Mutating a minibinder against a DUF6985 protein

The surface this binder covers combines strands and loops rich in acidic side chains with a neighbouring helical patch of leucine and tyrosine. It belongs to a DUF6985 domain-containing protein from Gammaproteobacteria, and the sequence shown may be one domain of it. The binder, 71 residues long, meets it mainly through its third and fourth helices. Every structure and binding effect here is predicted, and none is measured.

Target sequence: MDVADNIIEQLEKVGNDLEGEVIFPVLGNNVLLTLGLSGTGVVEPAHKESINWLHNNIKNLFPIIEKAVFNYYISVLPDYHLGLEEYAEELMPKIHDPEQVWNHVIDPGVFIFPEEEGGETHIEFECTFDVEHGLRVIFKNGKLIKVGLE

Starting binder: MENYEEELRELFEDFKKKAGISEEELEFFAGIFSGKGSSKEYAEIFRSGKLPVLFPFMRLIRRFFYRLERR

Co-folded model of the target and the binder:
Amino acid sequence: MDVADNIIEQLEKVGNDLEGEVIFPVLGNNVLLTLGLSGTGVVEPAHKESINWLHNNIKNLFPIIEKAVFNYYISVLPDYHLGLEEYAEELMPKIHDPEQVWNHVIDPGVFIFPEEEGGETHIEFECTFDVEHGLRVIFKNGKLIKVGLE
Amino acid sequence: MENYEEELRELFEDFKKKAGISEEELEFFAGIFSGKGSSKEYAEIFRSGKLPVLFPFMRLIRRFFYRLERR
């Protein structure tokens, strides 16, 4: 059985989406996966392709994701420090080693959009320095296209 | 726009029941989501070890608004 088919069988309908906690290599054993469905309400071939792509490629992508997330963290640090005031160093310390970013960017989830909405794959993280928004790493056509809030 | 307030309230009550938190804790989390949290409150949550409860709440609510936008 195809990895995507097995994962999709575990998902439940929630609104106009399929959703459930699944296993992705590197990301974890309880990753919240959401498939955004189009107006048709059905899983598209692109959903399956994206699930399989992520499952097969996440290990090789991780160093790229880590670097991109680290660069983002450093780029936004001054703005967050203004808002965090005297708590800034505790919640969002200055770091030099990219792997340290995972102490503050955690709990990944995955949202896969339907083709009519752009067909992007979003890896969504929670952030100790921004509990309201989190952080997204966005892929399209196998390429990282954005790291940011949306 | 459709009236989403009842759906959101039901989502909050369901989360409260499943997570085993008090009404006071739920109101605190809802306040953080609506932008009422201070940096002191964020630090307090970090120190208290409550992030594992808060993060699922925040994700749940962000997912709710994603779905609402797509209707």

Each trial mutates the parent sequence, meaning the best design so far, and is compared with it. Mutations always refer to the binder.

1. Problem: What does S39Y/R70L do? In helix 3, Ser39 touches target Leu84. In helix 4, Arg70 forms salt bridges with target Asp17 and Glu117 and a hydrogen bond to the Leu37 backbone. Solution: The variant ranks worse and is dropped. Tyr39 adds contact with target Gly83, while Leu70 lies against Phe113 and Glu117. Leucine cannot pair with acids, a likely cost, although the tyrosine may also contribute.

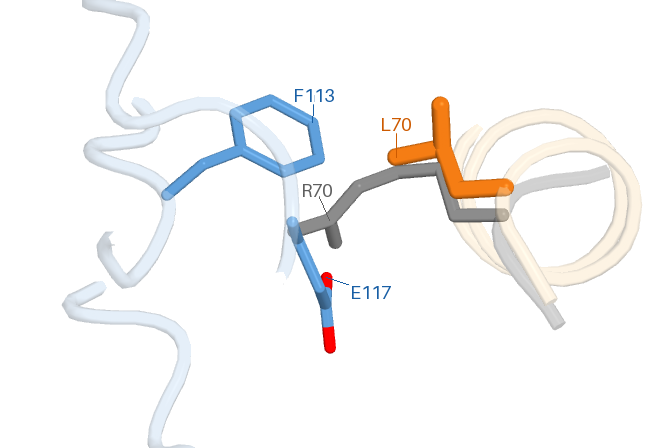
R70L near target Phe113 and Glu117, with the old binder overlaid on the new pose; in close-ups the old side chain is gray, the new one orange and target residues blue. These views use one predicted model apiece and draw its polar contacts as dashes; the discussion ignores those that don't recur across predictions.

2. Problem: How does R59Y/R62K fare in helix 4? Arg59 touches target Leu32, pairs with Asp107 and Glu126, and hydrogen-bonds to the Asp107 and Glu124 backbones. Arg62 pairs with Glu126 and bonds to the Val131 and Glu132 backbones. Solution: Predicted binding is reduced, so the parent stays. Tyr59 keeps only Leu32, and Lys62 holds Glu126 and Glu132 but releases Val131. Arginine's broad, charged tip can donate hydrogen bonds in several directions, which these replacements probably cannot match.

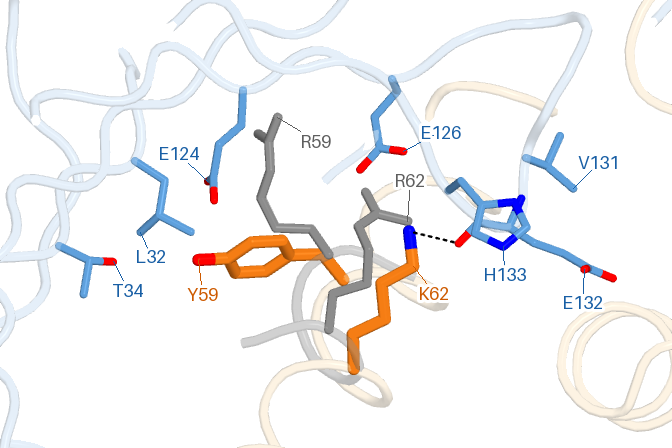
R59Y/R62K among target Leu32, Glu124, Glu126, Val131 and Glu132.

3. Problem: What follows from I32E/R62A? Binder Ile32, in helix 2, grazes target Val131 and Glu132, while Arg62 ties into Glu126 and the nearby backbone. Solution: The variant is far inferior by the score and is discarded. The model finds no reliable placement, so new contacts cannot be read. Removing a positive charge and adding a negative one plausibly suits this acidic surface poorly.

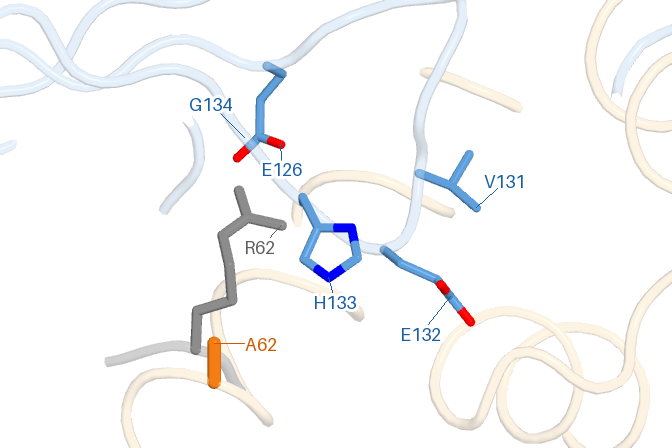
R62A beside target Glu126, Val131, Glu132 and His133.

4. Problem: What is the effect of F46Y/R63H? Phe46, in helix 3, rests against target Glu90, Leu91 and Thr128. Arg63, in helix 4, pairs with Glu19 and Glu124, hydrogen-bonds to Thr34 and touches Phe111. Solution: The modelled interaction gets stronger, and this becomes the parent sequence. Tyr46 keeps the same neighbours, and His63 lies against Phe111 while hydrogen-bonding to Glu124. The tyrosine hydroxyl may suit a partly polar site, and histidine offers a compact ring that can still bond. Neither mutation is tested alone, so the credit belongs to the pair.

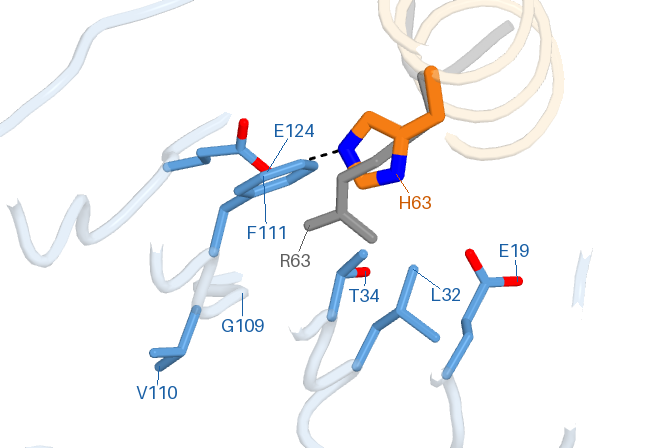
R63H with target Glu19, Thr34, Phe111 and Glu124.

5. Problem: Where does K40E/A43M lead? Lys40 and Ala43, a turn apart on helix 3, both lean on target Tyr87. Solution: It ranks worse and is set aside. Glu40 only brushes Tyr87, while Met43 spreads over Tyr87, Glu90 and Leu91. Binder Ser39 leaves Leu84, and binder Tyr42 loses its hydrogen bond to Glu132. The larger side chain may displace the helix, and the added acid may be unwelcome too.

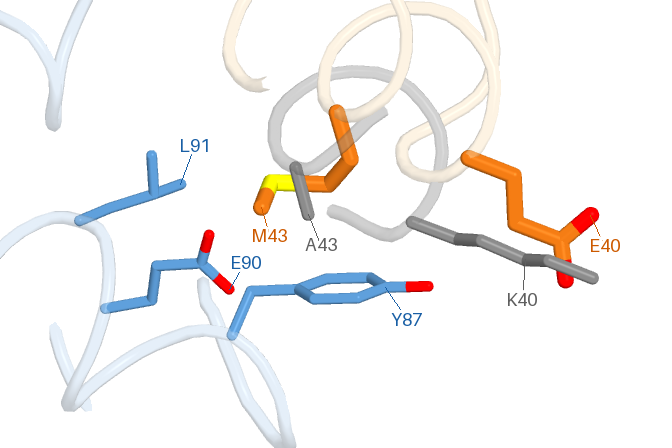
K40E/A43M facing target Tyr87, Glu90 and Leu91.

6. Problem: How does Y42R/F55M compare? Tyr42, in helix 3, touches target Val131 and hydrogen-bonds to Glu132. Phe55, in helix 4, sits among Ile106, Glu126, Cys127 and Val131. Solution: Predicted binding is sharply reduced, and the parent is kept. Arg42 gains a salt bridge with Glu132, and Met55 reaches Thr128, but neither touches Val131. A new charge pair apparently cannot make up for losing the aromatic rings around that valine.

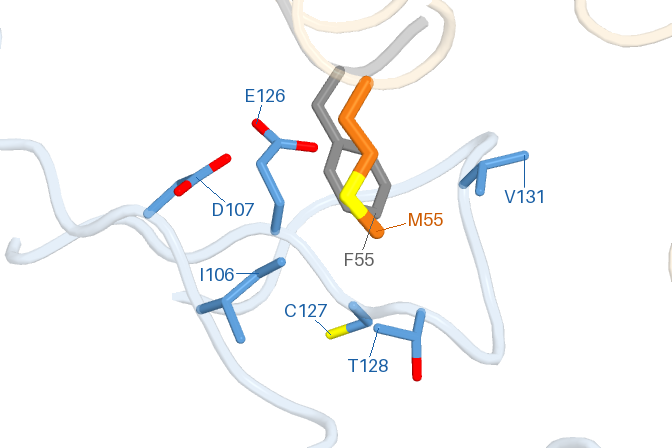
F55M among target Ile106, Glu126, Cys127, Thr128 and Val131.

7. Problem: What happens with I32Y/A43V? Binder Ile32 lies at the fringe of target Val131 and Glu132, and Ala43 meets Tyr87. Solution: This variant ranks far worse and is not retained. Tyr32 makes no lasting target contact. Val43 adds Leu91, but binder Tyr42 loses its bond to Glu132. Branched valine may crowd the site and is less suited to a helix than alanine, while the change at 32 could disturb the binder's own packing.

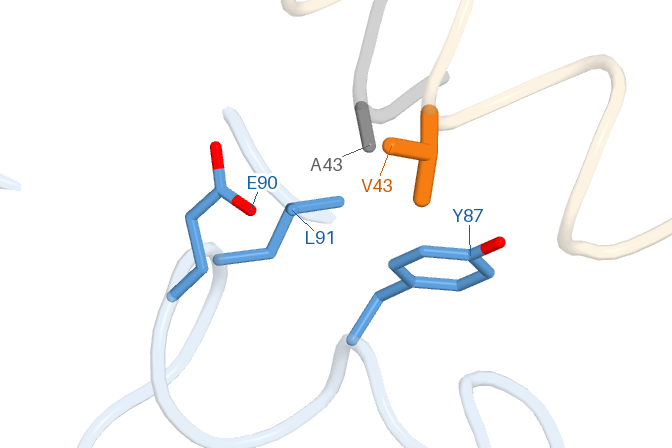
A43V near target Tyr87, Glu90 and Leu91.

8. Problem: What does K40R/R70L bring? Lys40 touches target Tyr87, and Arg70 pairs with Asp17 and Glu117 while lying against Gly36. Solution: The modelled interaction gets weaker, leaving the parent in place. Arg40 preserves both the charge and the Tyr87 contact, whereas Leu70 merely touches Glu117. As in trial 1, the lost salt bridges at position 70 are the likelier cause.

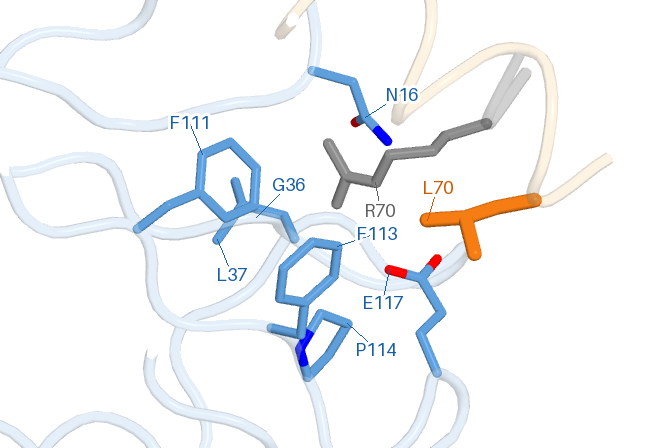
R70L near target Gly36, Leu37, Phe113 and Glu117.

9. Problem: What comes of G35M/L54Y? Gly35, in a binder loop, skims target Glu132, and Leu54, in helix 4, rests on Val131. Solution: By the score it is far inferior, and it is dropped. Met35 finds no stable partner, Tyr54 still touches Val131, and binder Tyr42 loses its bond to Glu132. These small changes hardly explain so large a fall. The loop may need glycine's flexibility, or tyrosine may be too bulky.

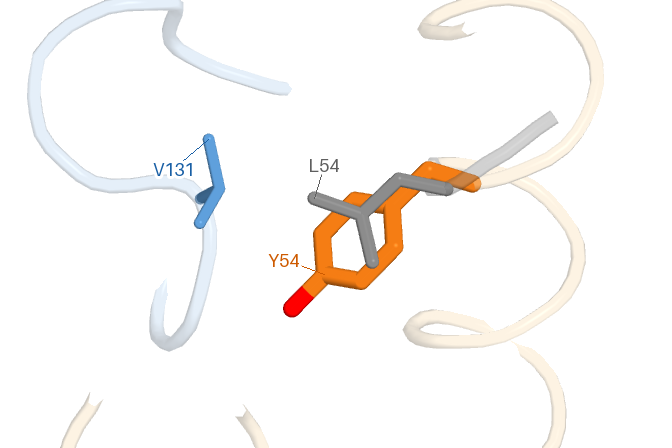
L54Y beside target Val131.

10. Problem: How does the binder respond to A43L/L51Y? Ala43 contacts target Tyr87, and Leu51, in helix 4, contacts Thr128. Solution: Predicted binding is reduced, so neither mutation is kept. The binder shifts on the target, with Leu43 meeting Leu84 and Leu91 and Tyr51 holding no consistent contact. Binder Tyr46 loses Glu90 and Leu91. Every larger residue tried at 43 coincides with loss of the bond from binder Tyr42 to Glu132, suggesting limited room.

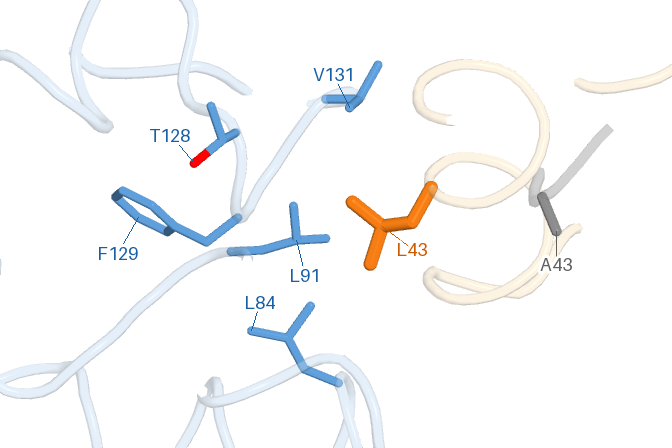
A43L near target Leu84 and Leu91, with the old binder overlaid on the new pose.

11. Problem: What does R59W/H63M change? Arg59 touches target Leu32, pairs with Glu126 and bonds to the Asp107 and Glu124 backbones. His63 touches Phe111 and bonds to Glu124. Solution: The design ranks worse, and the parent stands. Trp59 retains only Leu32 and Met63 only Phe111, while binder Tyr66 loses its hold on target Arg136. Hydrophobic contact alone probably leaves the target's acids and backbone without adequate partners.

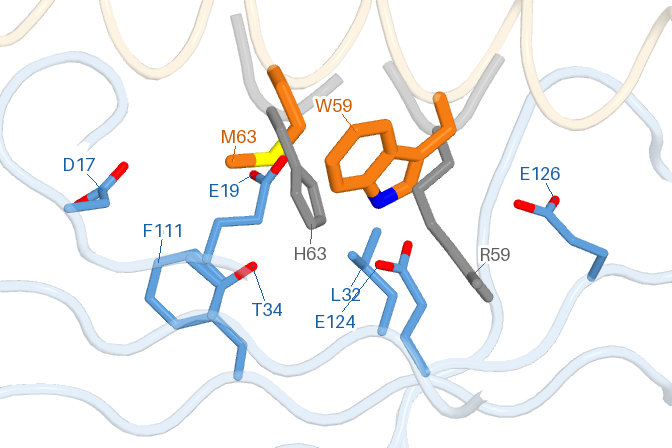
R59W/H63M facing target Leu32, Phe111, Glu124 and Glu126.

12. Problem: What is the result of S34E/P52H? Neither Ser34, in helix 2, nor Pro52, in helix 4, touches the target consistently. Solution: Predicted binding is improved, and the variant becomes the parent sequence. Glu34 and His52 also lack lasting target contacts, so the interface does not explain the gain. An effect on the binder's own shape or stability is possible, and either mutation could be responsible.

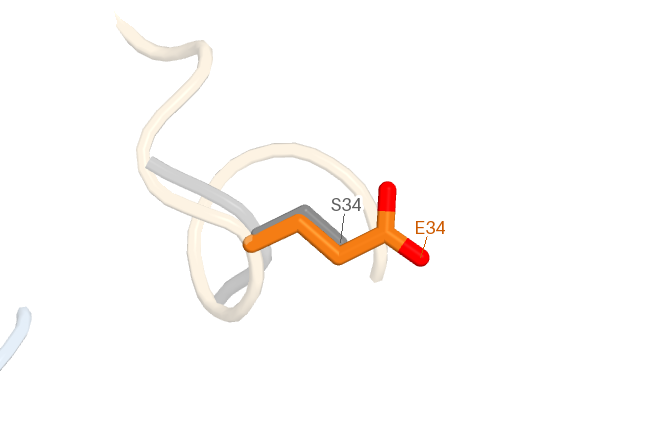
S34E, with no target residue close enough to be drawn.

13. Problem: How does E2K/P56S perform? Glu2 lies in the binder's opening loop and Pro56 in helix 4, both without regular target contact. Solution: It is inferior by the score and is left behind. Lys2 and Ser56 make no regular contact either, although binder His52 gains a hydrogen bond to target Asp107. The contacts leave the loss unexplained. Proline may help shape the helix next to Phe55.

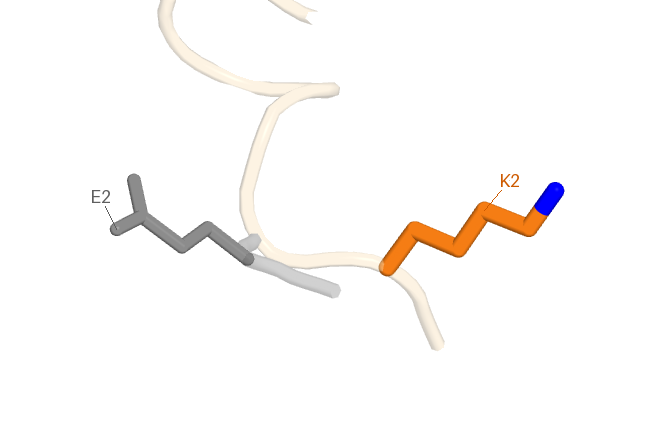
E2K, with the old binder overlaid on the new pose and no target residue near enough to show.

14. Problem: What does G31A/S39L yield? Gly31, in helix 2, has no settled target contact, and Ser39 touches target Leu84. Solution: The modelled interaction gets much weaker, and the parent is retained. Ala31 remains without a partner, while Leu39 reaches target Tyr80, Gly83 and Leu84. The wider contact gives no clear reason for the fall. Alanine might crowd the binder's fold, or position 39 might prefer a small residue, consistent with trial 1.

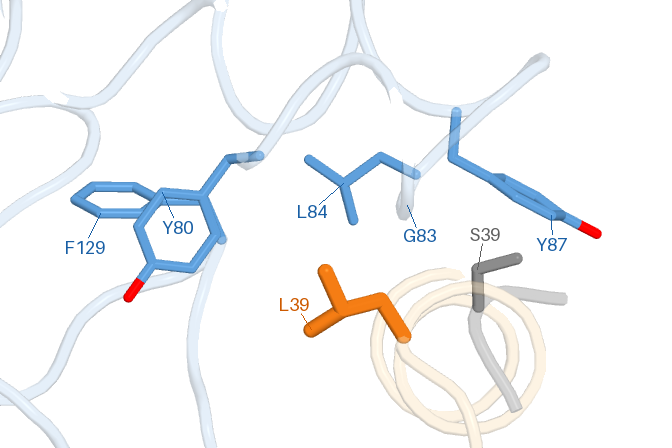
S39L against target Tyr80, Gly83 and Leu84.

15. Problem: How does R47K/R70E turn out? Arg47, in helix 3, forms a salt bridge with target Glu90. Arg70 pairs with Asp17 and Glu117 and bonds to the Leu37 backbone. Solution: The variant ranks far worse and is discarded. Lys47 keeps the Glu90 bridge, but Glu70 puts a negative charge beside Glu117. Binder Arg67 takes over the Leu37 bond while losing Val14. Repulsion in place of attraction at 70 is the likeliest explanation.

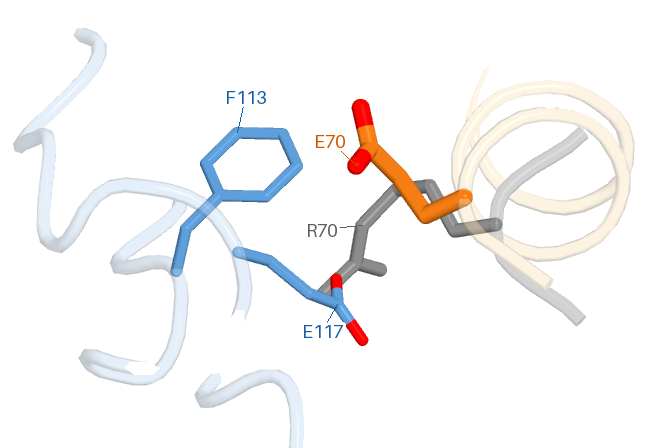
R70E near target Phe113 and Glu117, with the old binder overlaid on the new pose.

16. Problem: What happens under Y46E/R59E? Tyr46 lies against target Glu90, Leu91 and Thr128, and Arg59 engages Leu32, Asp107, Glu124 and Glu126. Solution: Predicted binding is greatly reduced, so the parent remains. No trustworthy arrangement of the complex emerges. Both glutamates would face target acids, probably adding repulsion to the loss of an aromatic ring and of arginine's bonds.

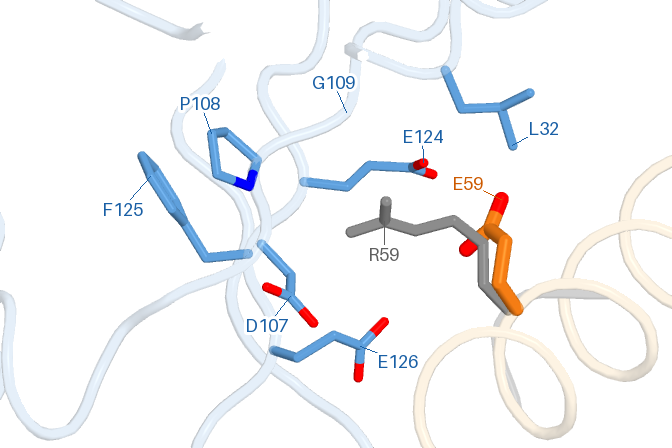
R59E near target Asp107, Glu124 and Glu126, with the variant overlaid on the earlier design's pose.

The best design overall comes from trial 12 and carries S34E/F46Y/P52H/R63H. It ranks far better than the start, and its interface is predicted with confidence.

Final binder: MENYEEELRELFEDFKKKAGISEEELEFFAGIFEGKGSSKEYAEIYRSGKLHVLFPFMRLIRHFFYRLERR

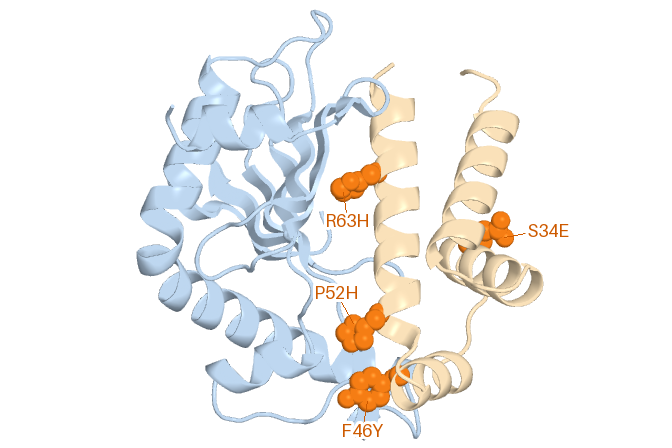
The whole final complex, with the target pale blue, the binder pale orange and side chains that differ from the start as orange spheres.

What does this target want from a binder? Along helix 4, the predictions favor arginine at 59 and 62, facing target Glu126 and nearby backbone, and at 70, facing Asp17 and Glu117. Binder Arg67 and Tyr66, never mutated, add contacts with target Asp17 and Arg136 respectively. Position 63 accepts histidine, which touches target Phe111 and bonds to Glu124.

Around target Val131, the predictions favor binder Tyr42, Leu54 and Phe55. At the helical patch they favor Tyr46 against target Leu91, a positive residue at 47 for Glu90, and small residues at 39 and 43. Away from the main contacts, they support Glu34 with His52, and leaving Gly31, Ile32, Gly35 and Pro56 alone.

They argue against acids facing the target's acids, uncharged replacements for Arg59, Arg62 or Arg70, and bulk added simply to touch more surface. Because every trial changes two residues, these preferences for individual positions remain inferences.